# Nanobody mutations against a phenylacetic acid degradation protein

The target was the phenylacetic acid degradation protein from Bacillales.

Target sequence: MVQKPGNRVESLNAFNRLLGIRVLEETPDGARAELVVRPEFFNSMEGIVHGGVVATLLDVVMGHAAAPHQDGVQQSVTAEFKVNFLRPATGERLVAASRIVKRGRRLVVATAEAYGGDGALVAVALGTYALRGEVGR

Starting nanobody (VHH), numbered sequentially along the chain: DVQLVESGGGLVQPGGSLRLSCVASGFPISDYIMGWVRQAPGKGLEWVSEILSPGSTSYADSVKGRFAISRDNAKNTLYLQMNRLKPEDTAVYYCARGEVRRLNFDYAGQGTQVTVSS

Backbone model:
């Protein structure tokens, strides 16, 4: 029996909707997100998900951990992040999870990992997110 | 070759505790989503818990607050600490690799029996 994923956190981000990113959990300590792979996501090698798609999923999941969305609107912007790609991303779905490393007054540092369809770790990331004004302190 | 071997099951009274272990070989558990599923008598598989990375764990509602998943990467071993056990927790417990929360996994062990009974 396979439980279908639900959208637990709504986002007005049009690019996230274009990629089909669903944020499944959003807590003070981290977030979890996924997407279903489509052929439009492949790089020039058949069946390999473009690194930009993986990077976007990681950026989204870290941003949601850094500052929960309010009424579908992000409460932080990305200052920087880097991704180390460890394995070709394959399979029907990508899953990512993020964790807060440090919450500063204006800046939040997070780390995240992404997994392919077989559950294999395909990428890791570290990012810094700038809070928008009155986001919780 | 990939192999998962569960242990630590047994008979326990309601309210008791057990710790399940799963020794993995053929791959490093740190590189994969890992988790626990269970099958009660006459029932289908049910997801119990999943761990992606340190600090990224999840639990079925029926066990949240009572069960804790963890791993020891140096021993290549996954654990499930089960506290405040109930008769409803009686099942064969399987360690699995993959999207365990979705019951979409490529490897599982032979299972270990947990029986919660007076």
């Amino acid at each position: 029996m396979v439980q279908k994923p639900g959208n637990r956190v709504e986002s007005l981000n049009a690019f996230n909707r274009l990629l089909g990113i669903r944020v499944l959990e959003e807590t003070p300590d981290g977030a979890r997100a996924e997407l279903v792979v489509r052929p439009e996501f492949f790089n020039s090698m058949e069946g390999i998900v473009h690194g930009g798609v993986v990077a976007t999923l990681l950026d989204v999941v870290m941003g949601h951990a850094a500052a929960p969305h309010q009424d579908g609107v992000q409460q932080s912007v990305t200052a920087e992040f880097k991704v180390n790609f460890l394995r070709p991303a394959t399979g029907e779905r990508l899953v990512a999870a993020s964790r807060i490393v440090k919450r500063g007054r204006r800046l939040v540092v997070a780390t995240a990992e992404a997994y392919g369809g077989d559950g294999a770790l395909v990428a890791v990331a570290l990012g810094t997110y700038a809070l928008r004004g009155e986001v919780g302190r | 070759d990939v192999q998962l071997v569960e242990s630590g099951g047994g008979l326990v009274q309601p309210g008791g505790s057990l710790r399940l272990s799963c020794v993995a070989s053929g791959f490093p558990i740190s590189d994969y989503i890992m988790g626990w599923v269970r099958q009660a008598p006459g029932k289908g598989l049910e997801w119990v818990s999943e761990i992606l990375s340190p600090g990224s764990t999840s639990y079925a509602d029926s066990v949240k607050g009572r069960f804790a998943i963890s791993r020891d990467n140096a021993k290549n071993t996954l654990y499930l600490q089960m506290n405040r056990l109930k008769p409803e927790d009686t099942a064969v417990y399987y360690c699995a690799r993959g999207e365990v929360r979705r019951l979409n996994f490529d490897y599982a062990g032979q299972g270990t029996q947990v029986t919660v009974s007076s």

All structures were computed models, and the binding outcomes were predicted from them rather than measured.

## The loops facing target L121, Y115 and E113

D31→I + L52→E. Binder D31 shared a backbone hydrogen bond with target L121, while binder L52 lay against target R32 and Y115 and bonded to the latter through its backbone. Relative to the parent, here the starting design, predicted binding deteriorated sharply. No reliable binding pose emerged. A charge at position 52 may have been costly to bury beside the aromatic ring, though neither mutation was tested alone.

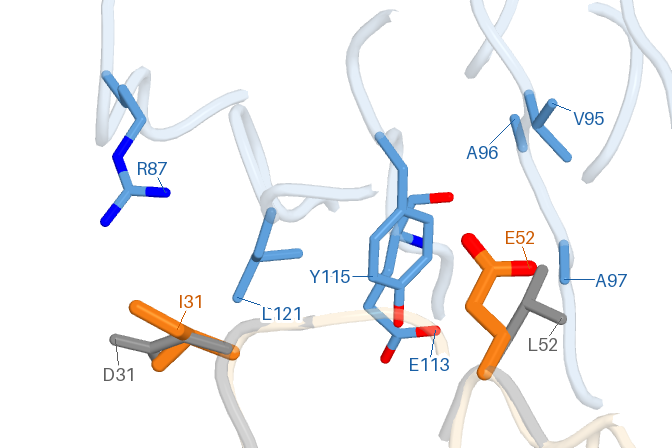
L52→E + D31→I laid onto the parent's pose, with old side chains gray, new ones orange and target residues, including R87, Y115 and L121, blue. In every panel, a dashed line is a polar contact in that particular model; the text goes by what most predictions agree on, which may be fewer bonds.

I33→Q + L52→W + R102→W + L103→V. Binder I33 and L52 both touched target Y115, and I33 also paired its backbone with target G119. Binder R102 formed a salt bridge with target E34, while L103 had no stable partner. This variant's affinity was estimated to be far lower than the parent's. Its placement was uncertain, so no single lost contact could be blamed.

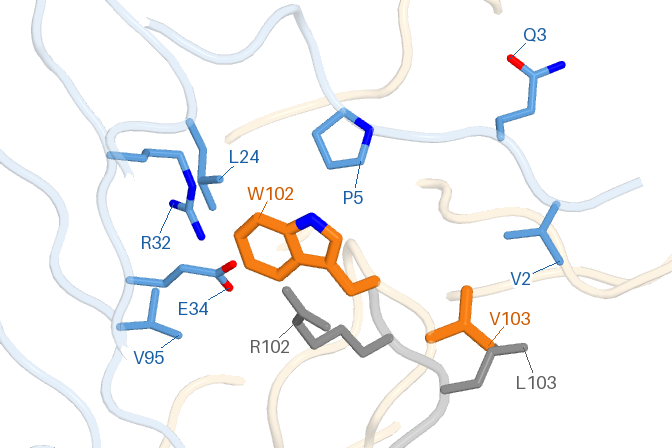
R102→W + L103→V near target L24, R32, E34 and V95.

S30→M + L52→W. Binder S30 only grazed target L121, and L52 rested on target R32 and Y115. With these mutations introduced, binding was predicted to weaken. M30 made no lasting contact. W52 extended the packing to target V95, A96 and A97, but neighboring S53 lost its hydrogen bond to target E113. The larger ring may have unsettled the loop despite covering more surface.

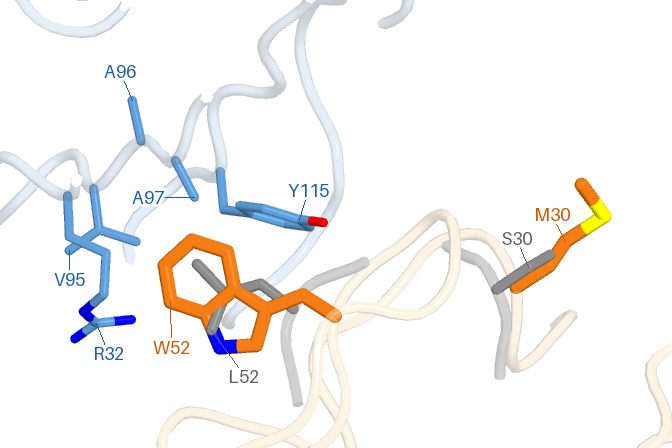
L52→W + S30→M with target R32, V95, A96, A97 and Y115.

S53→K + G55→S. Binder S53 hydrogen-bonded to target E113, and G55 brushed target R99. The variant was dropped, as it was modeled to bind worse. K53 lay against target E113 without forming the salt bridge their charges might suggest, and S55 remained marginal. A long, flexible lysine was perhaps a poor fit where a small residue had been.

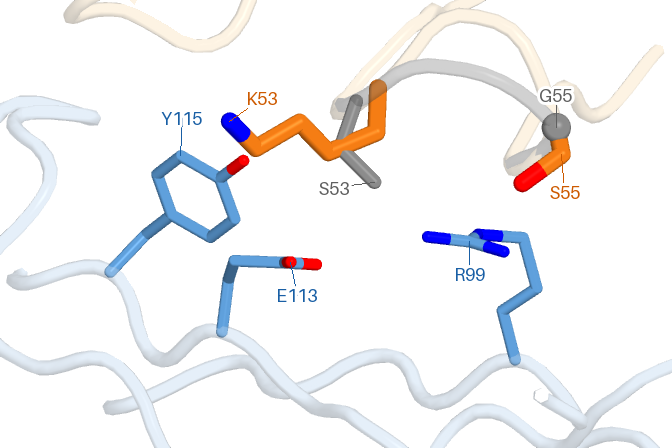
S53→K + G55→S beside target R99, E113 and Y115.

## CDR3 and the charged patch around target R93

R101→Y + R102→Y. These arginines in CDR3, the nanobody's third binding loop, formed salt bridges with target E25 and E34 respectively, although each also sat near a target arginine. The mutations made the nanobody a poorer predicted binder than the parent. Y101 reached target Q3, K4 and P5, and Y102 hydrogen-bonded to target E34. These neutral contacts apparently did not repay the loss of both salt bridges.

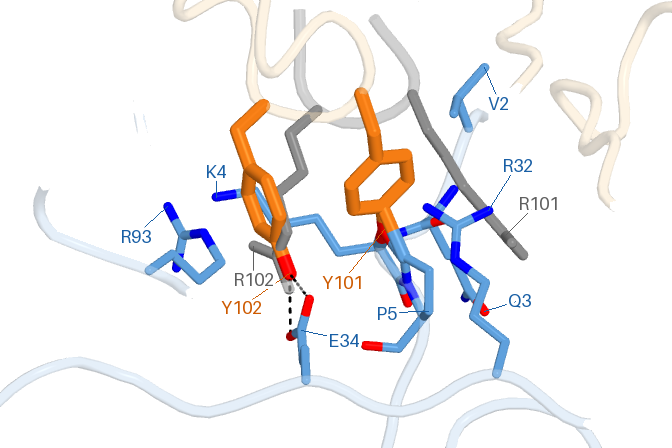
R101→Y + R102→Y among target Q3, K4, P5, E34 and R93.

R102→Y + L103→H. Binder R102 paired with target E34 while pressing against the like-charged target R93, and L103 had no regular contact. Computed binding persisted essentially unchanged, and the parent was retained. The pose shifted, bringing Y102 onto target L24 and R32. The E34 salt bridge therefore seemed replaceable, which pointed tentatively to the loss of binder R101 as the previous variant's problem.

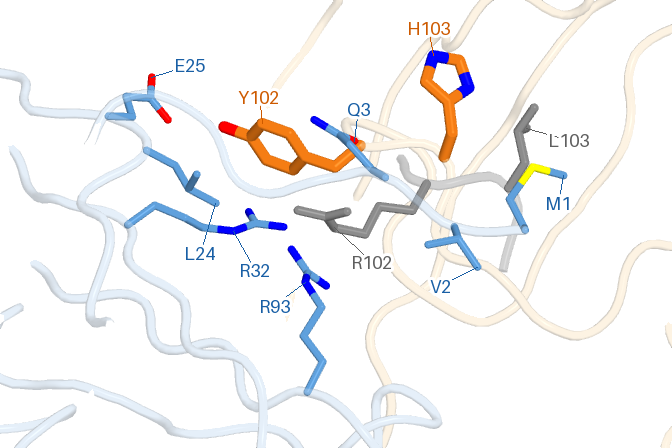
R102→Y + L103→H with target L24, E25, R32 and R93.

Y32→S + R102→Q. Binder Y32 hydrogen-bonded to target R87 and covered target A120, while R102 bridged to target E34. Affinity was estimated to fall far below the parent's. The complex could not be modeled with confidence. Serine may have been too small to replace the ring's packing, but its effect could not be separated from the glutamine's.

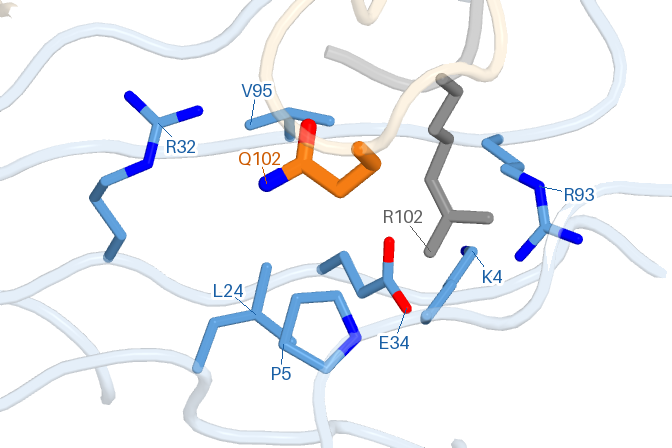
R102→Q near target R32, E34, R93 and V95.

S58→Y + G98→H + R102→N + L103→M. Binder S58 lightly touched target R32, and G98 skimmed target D118 and G119. Binder R102 held target E34, and L103 was unengaged. Introducing the set was predicted to weaken binding greatly. No dependable pose was found. One possibility was that histidine crowded the target loop where glycine had left room.

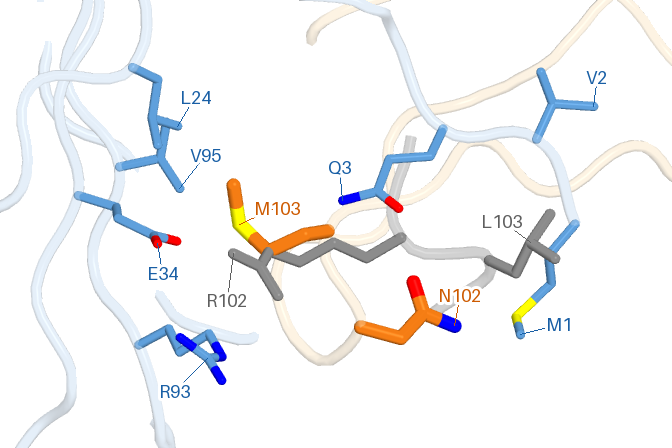
R102→N + L103→M near target L24, E34, R93 and V95.

S30→E + E50→Q + S56→L + R102→K. The binder's two serines made only glancing contact with target L121 and A97, whereas E50 and R102 formed salt bridges with target R32 and E34. This variant was discarded, with much worse predicted binding. It had no convincing pose to inspect. Neutralizing E50 was a plausible cost, although the other mutations could have contributed.

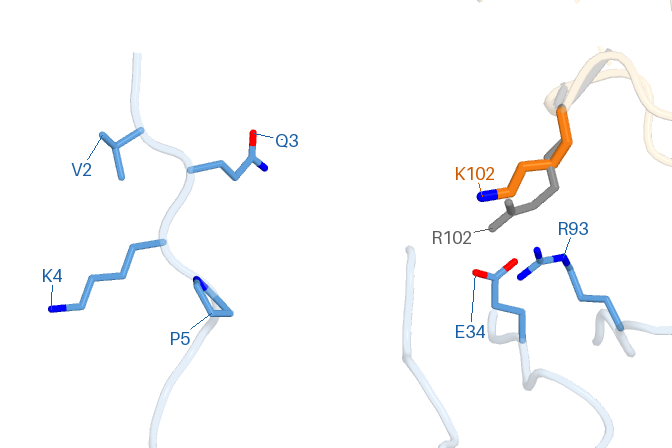
R102→K with target K4, P5, E34 and R93.

## Along the target's E113–L121 strand and loop

D31→S + Y32→M. Binder D31 bonded to the backbone of target L121, and Y32 engaged target R87 and A120. The pair gave a binder predicted to be about equivalent to the parent, and was not carried forward. S31 kept the backbone bond, which did not need aspartate's side chain. M32 lay against target G119 and A120, suggesting that nonpolar packing could serve here without the hydrogen bond to target R87.

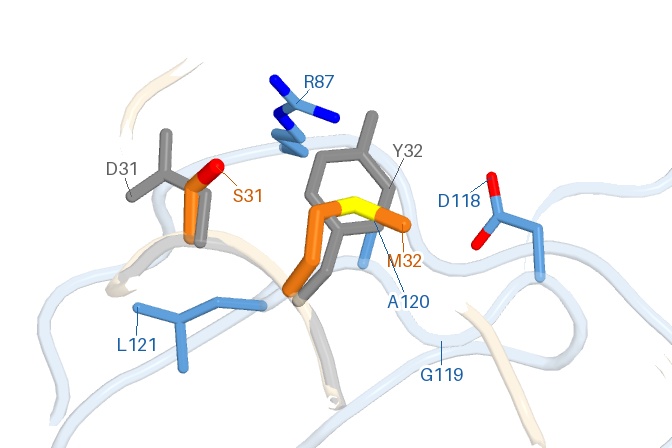
D31→S + Y32→M beside target R87, G119, A120 and L121.

P54→L + N104→R. Binder P54 scarcely reached target R99, and N104 scarcely reached target G117. Relative to the parent, predicted binding improved, and this variant became the new parent. L54 packed against target E113 and bonded to it through the backbone, while binder S53 switched from target E113 to Y115. R104 lay along target R93 despite their like charges. Replacing proline freed a backbone NH and added reach, which may have seated the loop better, though R104 could share the credit.

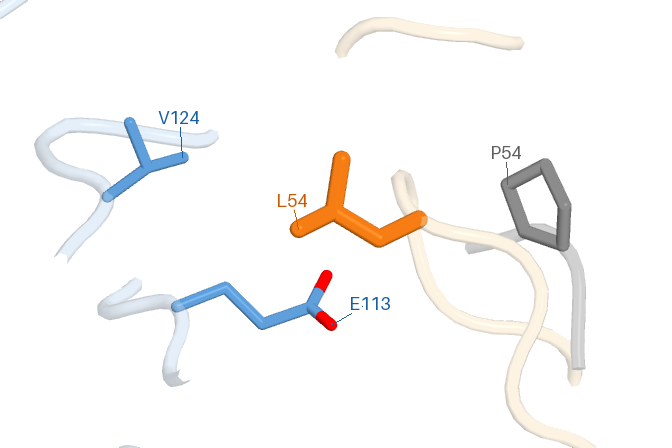
P54→L near target E113 and V124, with the old binder laid onto the new pose.

S53→A + E99→L + R101→W + R102→S. Binder S53 touched target Y115 and L121. Binder E99 bridged to target R93 but also lay on nonpolar target V95 and near acidic target E34. The two arginines paired with target E25 and E34. Affinity was estimated to be higher than the parent's, and all four mutations were carried forward. A53 preserved serine's contacts, L99 packed against target R93 and V95, W101 met target K4, L24 and R32, and S102 had no stable partner. Reduced charge repulsion and a better match to V95 may have outweighed the lost salt bridges, but no mutation was isolated.

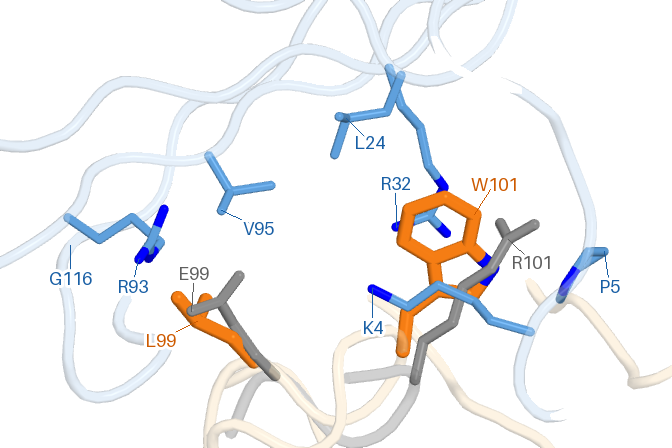
E99→L + R101→W among target K4, L24, R32, R93 and V95.

I33→D + L54→V. Binder I33 rested on target Y115 and paired backbones with target G119, while L54 covered target E113 and L121. With this pair introduced, binding was expected to weaken severely. The model settled on no trustworthy pose. Aspartate probably put a poorly solvated charge into a nonpolar contact, and the shorter valine may have added to the loss.

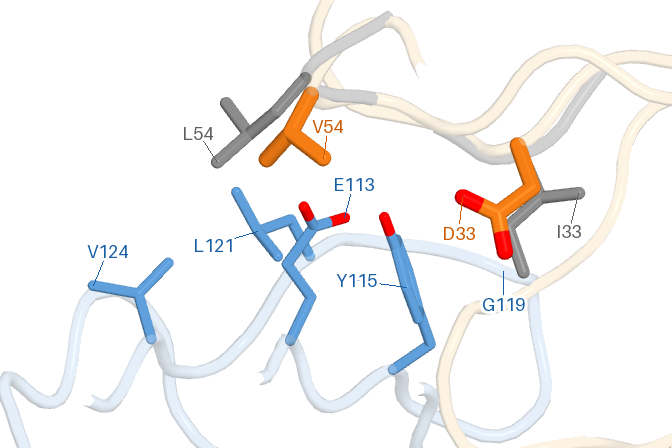
I33→D + L54→V laid onto the parent's pose, with target E113, Y115, G119 and L121.

L52→V + L54→H. Binder L52 contacted target Y115, and L54 contacted target E113 and L121. The variant was rejected, with far poorer modeled binding. V52 still touched target Y115, and H54 formed hydrogen bonds with target R99 and E113 but did not reach target L121. Losing leucine's nonpolar packing may have mattered, although the contacts did not explain so large a drop.

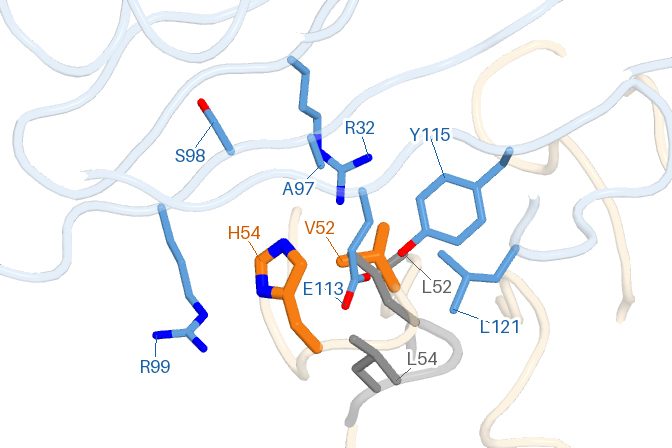
L52→V + L54→H with target R99, E113, Y115 and L121.

## Around target D118, R32 and R93

Y32→L + D106→K. Binder Y32 spread over target D118, G119 and A120, and binder D106 also touched D118. These mutations made the nanobody a weaker predicted binder than its parent. L32 kept only the contact with target A120. K106 hardly met target D118, which instead formed a salt bridge with binder R97. Thinner coverage of the target loop was a possible cause.

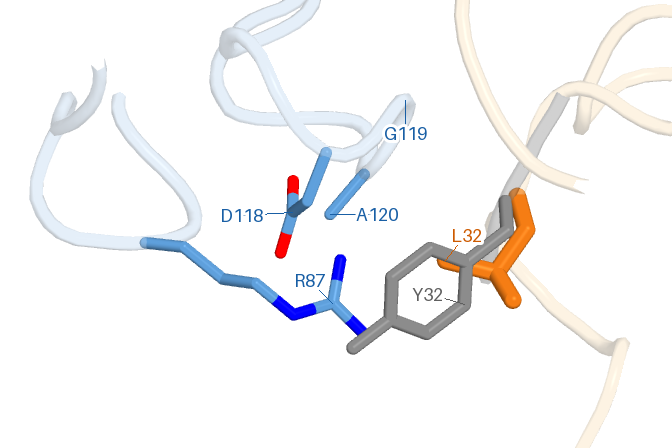
Y32→L beside target R87, D118, G119 and A120.

W101→R + D106→A. Binder W101 lay against target K4, L24 and R32, and D106 against target D118. Computed binding improved over the parent, and this variant took its place. The restored R101 regained its salt bridge with target E25 while packing along target R32, and A106 made no persistent contact. The salt bridge, the removal of an acid beside target D118, or both could have helped. The earlier gain may thus have come in spite of W101.

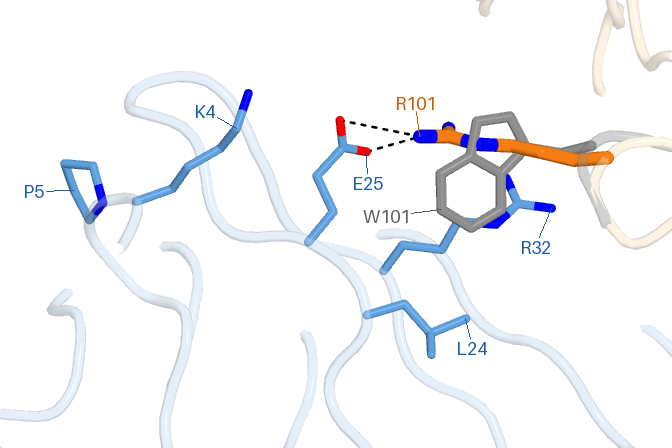
W101→R near target K4, L24, E25 and R32.

E50→Y + L52→M. Binder E50 formed a salt bridge with target R32, and L52 leaned on target Y115. The variant's affinity was estimated to be lower than the parent's. Y50 only skimmed target R32, whereas M52 kept target Y115 and added target A97. The missing salt bridge seemed the likelier cause, consistent with the earlier variant containing E50→Q.

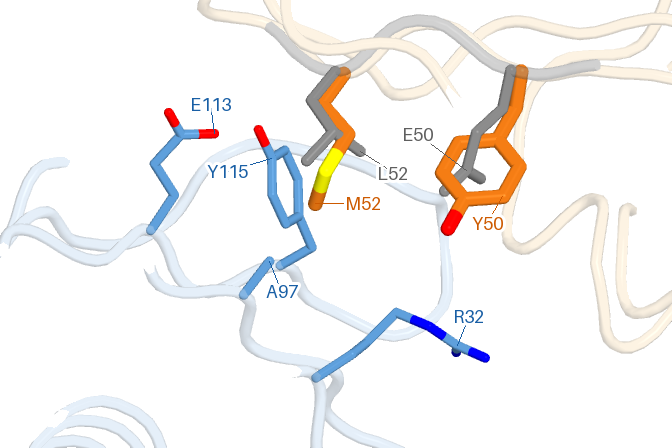
E50→Y + L52→M with target R32, A97 and Y115.

L99→E + R104→P. Binder L99 sat against target R93, V95 and G117, and R104 ran alongside target R93. Once these mutations were introduced, binding was predicted to weaken drastically. E99 formed a salt bridge with target R32 and still touched target V95, but packing against target R93 largely vanished at both positions. That loss, the cost of burying glutamate, or proline's constraint on the loop may have been responsible.

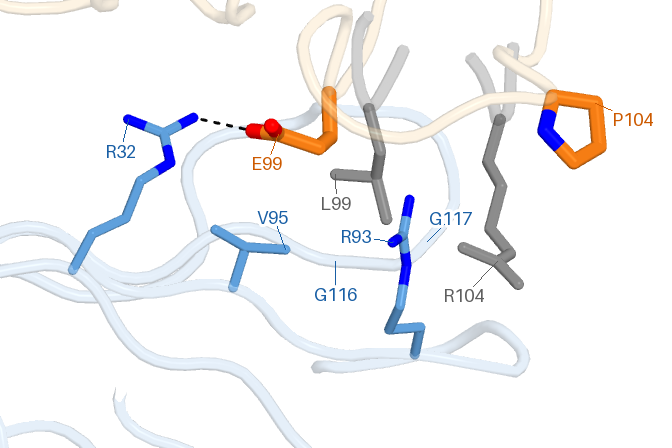
L99→E + R104→P among target R32, R93, V95 and G117.

## The whole interface

The best design was the parent established by W101→R + D106→A. It differed from the start by S53→A + P54→L + E99→L + R102→S + N104→R + D106→A. It was predicted to bind far better than the starting nanobody, and its interface was modeled with confidence.

Final sequence: DVQLVESGGGLVQPGGSLRLSCVASGFPISDYIMGWVRQAPGKGLEWVSEILALGSTSYADSVKGRFAISRDNAKNTLYLQMNRLKPEDTAVYYCARGLVRSLRFAYAGQGTQVTVSS

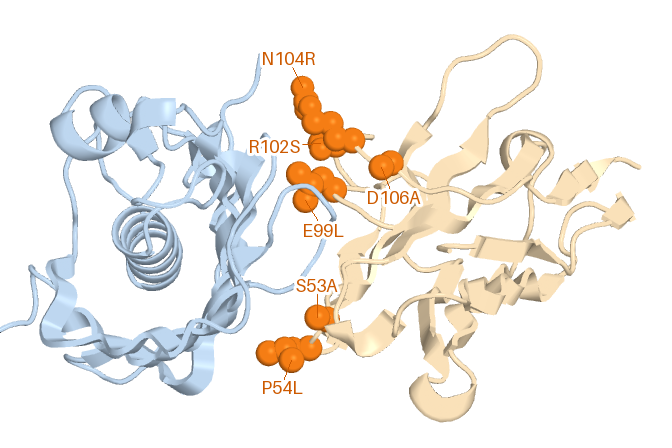
The final complex, with the target pale blue, the binder pale orange and side chains that differ from the start as orange spheres.

The predictions favored a nonpolar center held in register by backbone hydrogen bonds, from binder D31, I33 and A53 to target L121, G119 and Y115 respectively. Binder I33, L52 and a small residue at 53 gathered around target Y115. Leucine suited binder position 54, over target E113 and L121, and position 99, over target R93, V95 and G117. Binder position 32 did best with a side chain able to cover the target loop, either tyrosine or, in the starting background, methionine.

Around that center, the models favored salt bridges from binder E50 to target R32 and from binder R101 to target E25. They tolerated binder R104 against target R93, and small residues with no steady contact sufficed at 102 and 106. They disfavored variants that put acids at binder positions 33, 52 or 99, tryptophan at 52, lysine at 53, a shorter side chain at 32, or a neutral residue at 50. Because every variant combined mutations, these preferences for individual positions remained inferences.